The target was a Fibrobacter succinogenes major paralogous domain-containing protein from Bacteroidota. Its site combined a hydrophobic helical face, neighbouring strands, charged loops and an aromatic C-terminal tail, and the binder was a nanobody. All structures and binding effects described here were computed, not measured.

Target sequence: MKNKSNLLISALFIVTSVYSFTFGQEAGSLTDPRDGRVYKTVKIDDQVWMAENLAFKTESGCSVYEDVKDYQKTHGYLYTWEAATKACPDGWRLPSMQDWWYLSNFLGGDEQSGGKLKQTGTTSWESPNTGATNSSGFTALASGRGGDKALEHLGKTAFFWTNVDDDDATSWCGALYHDRADLALYPVQKLNGFSVRCIKNSAGNEKVFDFW

Starting nanobody: QVQLVESGGGLVQTGGSLRLSCAASGRISRSFLMGWFRQAPGKEREFVSSIFLVDGATFYANSVKGRFTISRDNAKNTVYLQMNSLKAEDTAVYYCAAKGIYSSPNQPPSSEIYWGQGTQVTVSS

Initially, the nanobody's CDR2 and CDR3 met target M97 and W101, while its framework cradled target W212. Each variant was built on the best design so far, the template.

Per the model, S104→T probably left recognition of the target intact. The CDR3 serine had hydrogen-bonded through its backbone to target R180, whereas threonine only grazed Y177, R180 and A184. The template was unchanged.

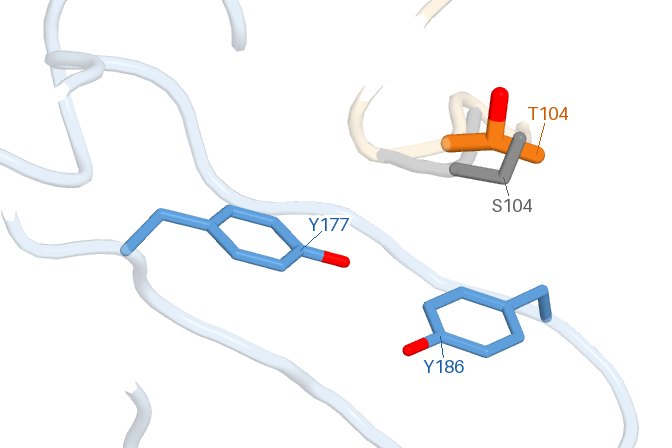
S104→T beside target Y177 and Y186, with the old side chain gray, the new one orange and target residues blue. Here and below, any dashes link polar atoms that lie close in one sampled model; only those that persist from model to model count as bonds in the text.

The Y102→F variant's predicted engagement with the target intensified. In CDR3, tyrosine had rested against target Y186 and P187; phenylalanine instead settled among M97, W100, W101, L183 and L185. Shedding the hydroxyl plausibly eased burial in this hydrophobic pocket. Binder S103 also gained hydrogen bonds to target D110 and R180, and the variant became the template.

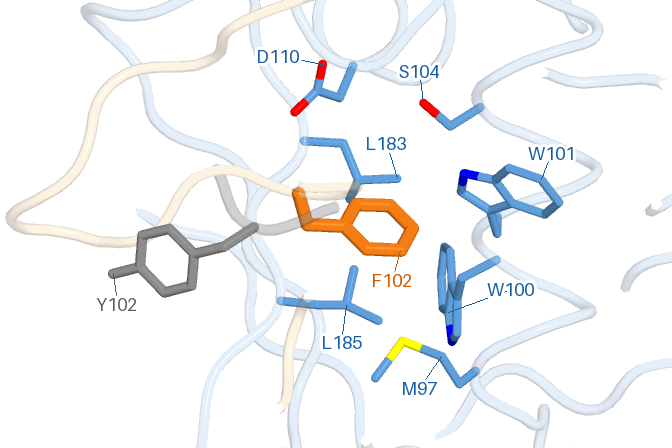
Y102→F near target M97, W100, W101, L183 and L185, with the old binder superimposed on the new pose.

For F52→L, the computed verdict was detrimental. The CDR2 ring had spanned target M97, Q98 and W101, but leucine missed Q98, suggesting that it covered the helix less fully. F52 stayed.

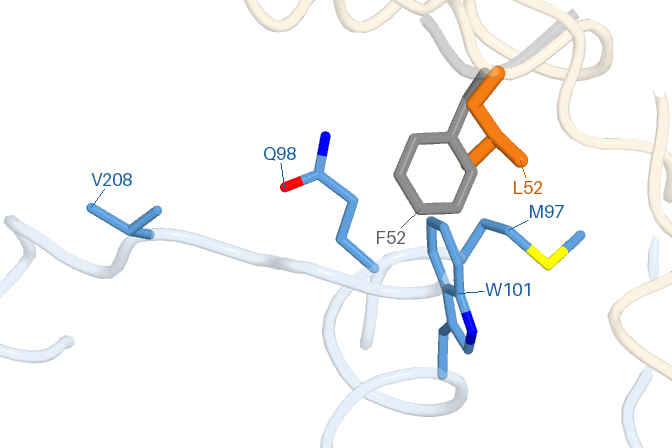
F52→L beside target M97, Q98, W101 and V208.

The R30→K/G100→K/S104→T variant outperformed the template in predicted binding and replaced it. In CDR1, K30 preserved the salt bridge to target D166. Position 100 still had no stable partner, and T104 retained serine's contacts with target R180 and Y186. Binder F102 gained contact with the target's S104, while binder S103 lost its hydrogen bond to R180. These shifts neither clearly explained the gain nor singled out one mutation.

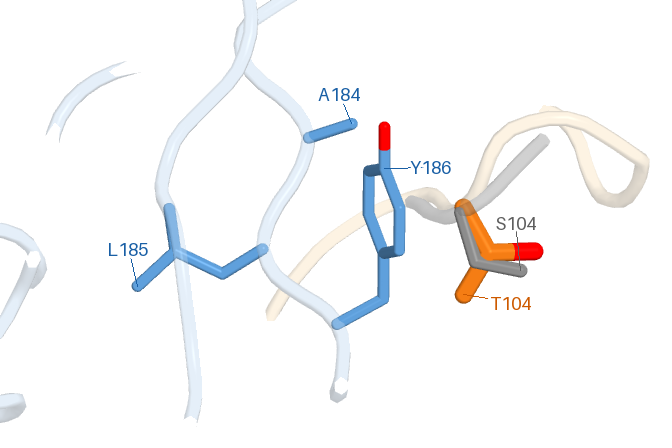
S104→T, one of this variant's mutations, near target A184, L185 and Y186.

As modelled, F59→W was a large loss for binding. The larger CDR2 ring exchanged target Q98 and E206 for F209 and F211, and binder F102 lost touch with target W100 and S104. Extra bulk beside the tail may have disturbed the fit farther away.

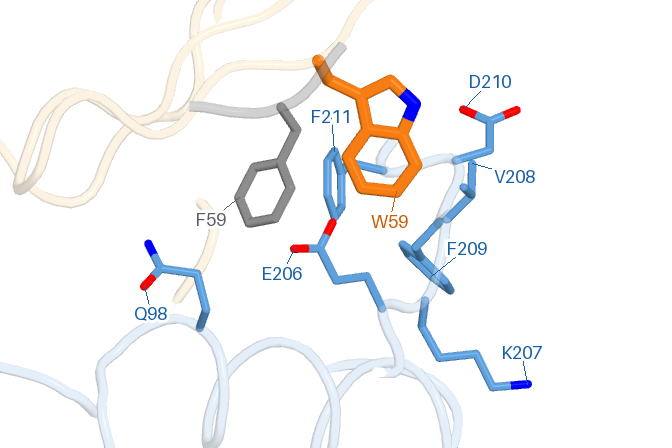
F59→W near target Q98, E206, F209 and F211.

There was reason to expect that F52→V/I101→R/F102→L made binding much weaker. V52 relinquished target M97 and Q98. R101 traded M97 for a hydrogen bond to target N105 and a salt bridge to D110, while L102 reached target W172 but lost W100, S104 and L183. The new polar contacts apparently could not offset the lost packing, although the three effects were entangled.

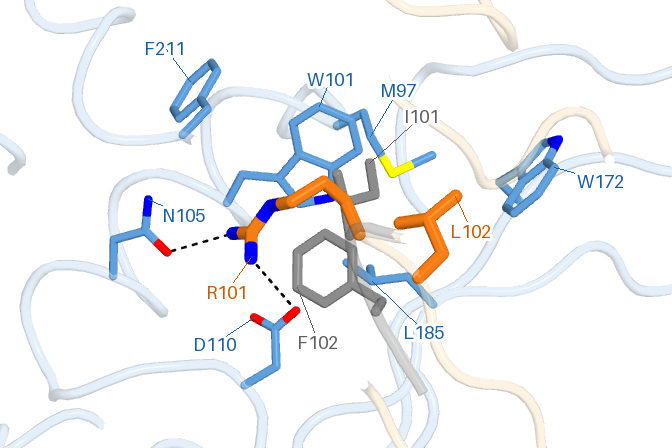
I101→R and F102→L near target M97, W101, N105, D110, W172 and L185.

Per the model, K30→Y/K99→F/P105→Y probably impaired recognition severely. In the template, K30 paired with target D166, K99 lay against W101 and W212, and P105 met R180 and Y186. The variant could not be placed reliably, so no contacts could explain the decline.

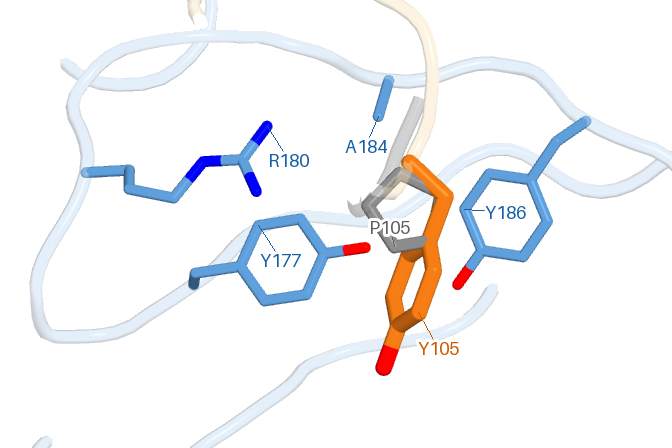
P105→Y with target Y177, R180, A184 and Y186.

The I101→V variant's modelled engagement faded. Isoleucine in CDR3 had bridged target M97 and W101; valine, one carbon smaller, touched only W101. Side-chain reach seemed to matter here.

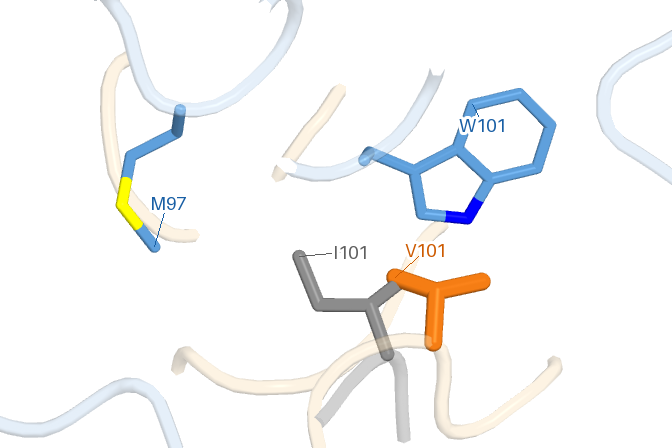
I101→V beside target M97 and W101.

For F102→L alone, the computed verdict was strongly detrimental. Leucine retained target M97 and L185 but lost W100, W101, S104 and L183, and binder S103 lost its backbone hydrogen bond to target D110. Hydrophobicity without a broad, flat ring appeared insufficient for this pocket.

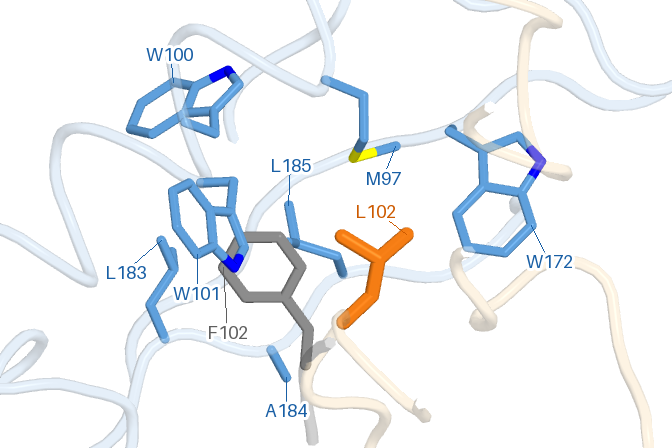
F102→L among target M97, W100, W101, L183 and L185.

The F102→Y reversion fell far short of the template in predicted binding. Tyrosine remained against target M97, W101 and L185 but lost W100, S104 and L183. Since only a hydroxyl distinguished the side chains, its bulk or the cost of burying it was the likely cause.

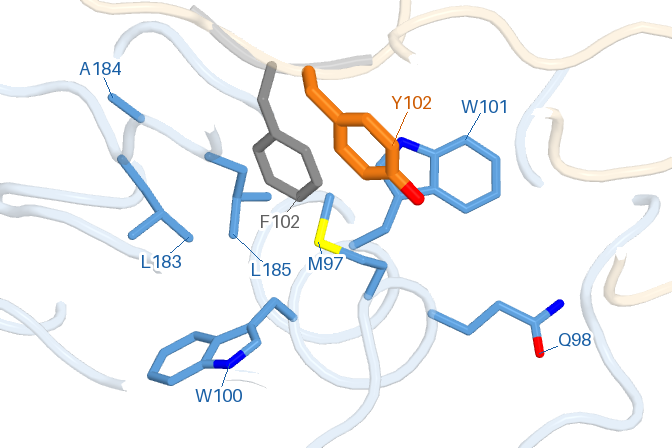
F102→Y among target M97, W100, W101, L183 and L185.

On the model's reading, L33→T/V54→I/P109→R was a heavy loss for binding. In CDR1, the smaller, polar T33 kept target W212 but lost W101. In CDR2, I54 preserved valine's contacts with target M97, V164 and W172, although binder D55 lost its hydrogen bond to Q98. In CDR3, R109 left target E111 and D182, lay against G109 and D110, and hydrogen-bonded to N105. No single mutation could be blamed.

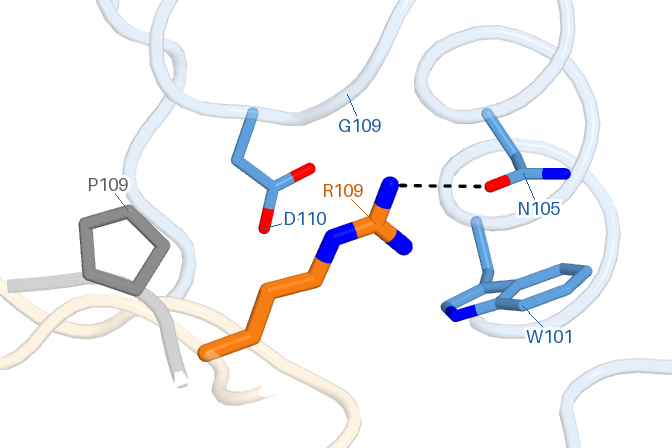
P109→R near target W101, N105, G109 and D110, with the old binder superimposed on the new pose.

There was reason to expect that P109→Y made binding weaker. Proline had touched the target's acidic D110, E111 and D182. Tyrosine lost D182, and binder F102 lost target S104, hinting that a large ring fitted this edge poorly.

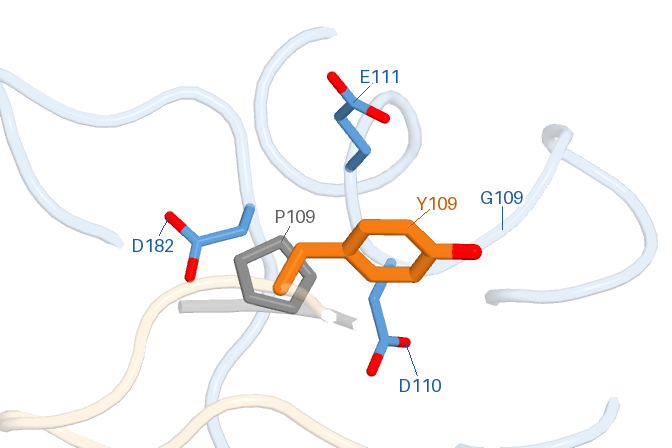
P109→Y beside target G109, D110, E111 and D182.

Per the model, L33→I probably left recognition much as it was. Isoleucine kept target W212 and exchanged W101 for F211, apparently an even trade of aromatic neighbours. The template retained leucine.

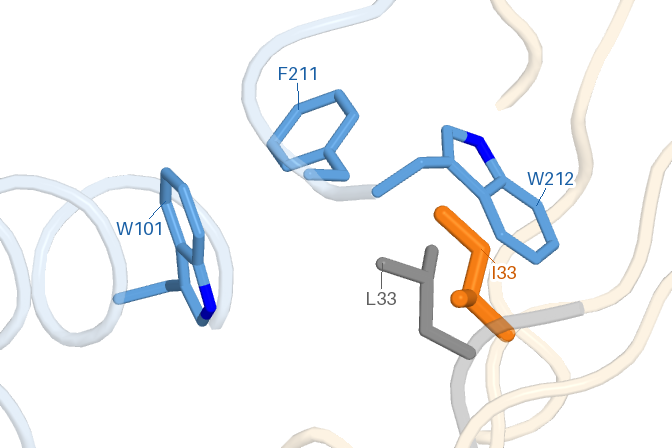
L33→I near target W101, F211 and W212.

The P109→A variant's predicted engagement intensified. Alanine gave up target E111 and D182 and only brushed D110. Meanwhile binder L33, F52 and F59 all gained contact with target F211, although L33 lost target W101, F47 lost F209 and F52 lost M97. A small residue free of proline's backbone constraint may have let the interface resettle around the tail. This variant became the template.

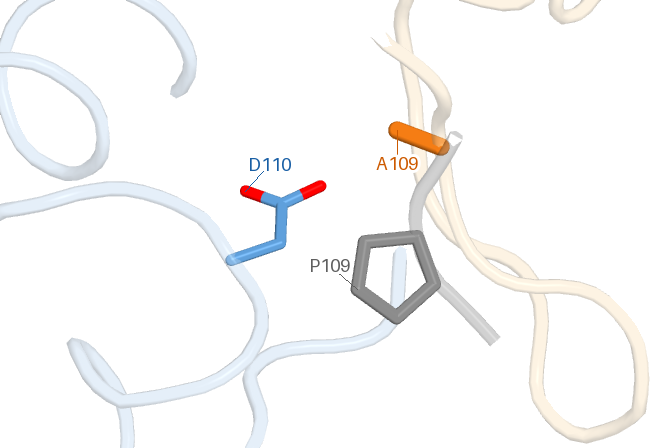
P109→A beside target D110, with the old binder superimposed on the new pose.

For L33→V, the computed effect was inconsequential. Valine kept target W212 but lost F211, while binder S50 switched from packing against W212 to hydrogen-bonding with it, perhaps in compensation. The mutation was not carried forward.

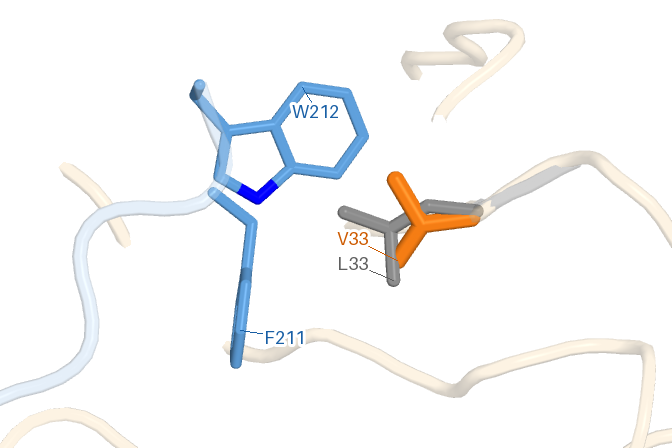
L33→V beside target F211 and W212.

The best design thus carried R30→K/G100→K/Y102→F/S104→T/P109→A. Its predicted binding was far better than that of the starting nanobody, and its interface was modelled with confidence.

Final nanobody: QVQLVESGGGLVQTGGSLRLSCAASGRISKSFLMGWFRQAPGKEREFVSSIFLVDGATFYANSVKGRFTISRDNAKNTVYLQMNSLKAEDTAVYYCAAKKIFSTPNQPASSEIYWGQGTQVTVSS

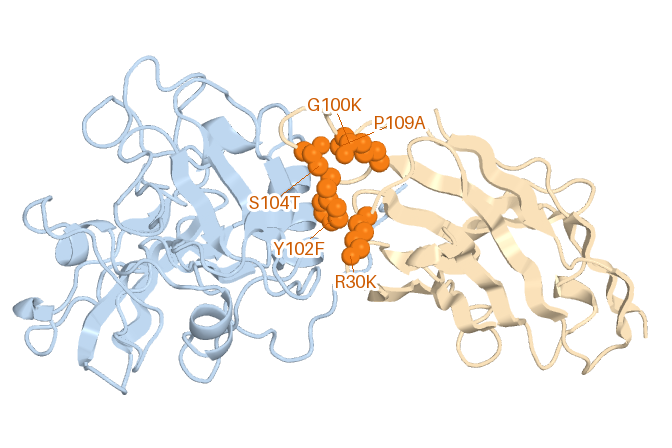
The final complex, with the target pale blue, the binder pale orange and side chains that differ from the start as orange spheres.

Above all, the predictions favored phenylalanine at binder position 102, against target M97, W101 and L185. They also favored isoleucine over valine at 101, and phenylalanines at 52 and 59 beside target Q98 and F211. Binder F37, F47, K99 and I113 helped enclose target W212, next to which position 33 accepted leucine, isoleucine or valine. Polar links completed the modelled interface, running from binder K30 to target D166, D55 to Q98, S103 to D110 and L185, and the P105 backbone to R180. At 109, a small alanine was preferred. The substitutions to avoid, by these predictions, were tyrosine or leucine at 102, smaller side chains at 52 or 101, and bulkier ones at 59 or 109.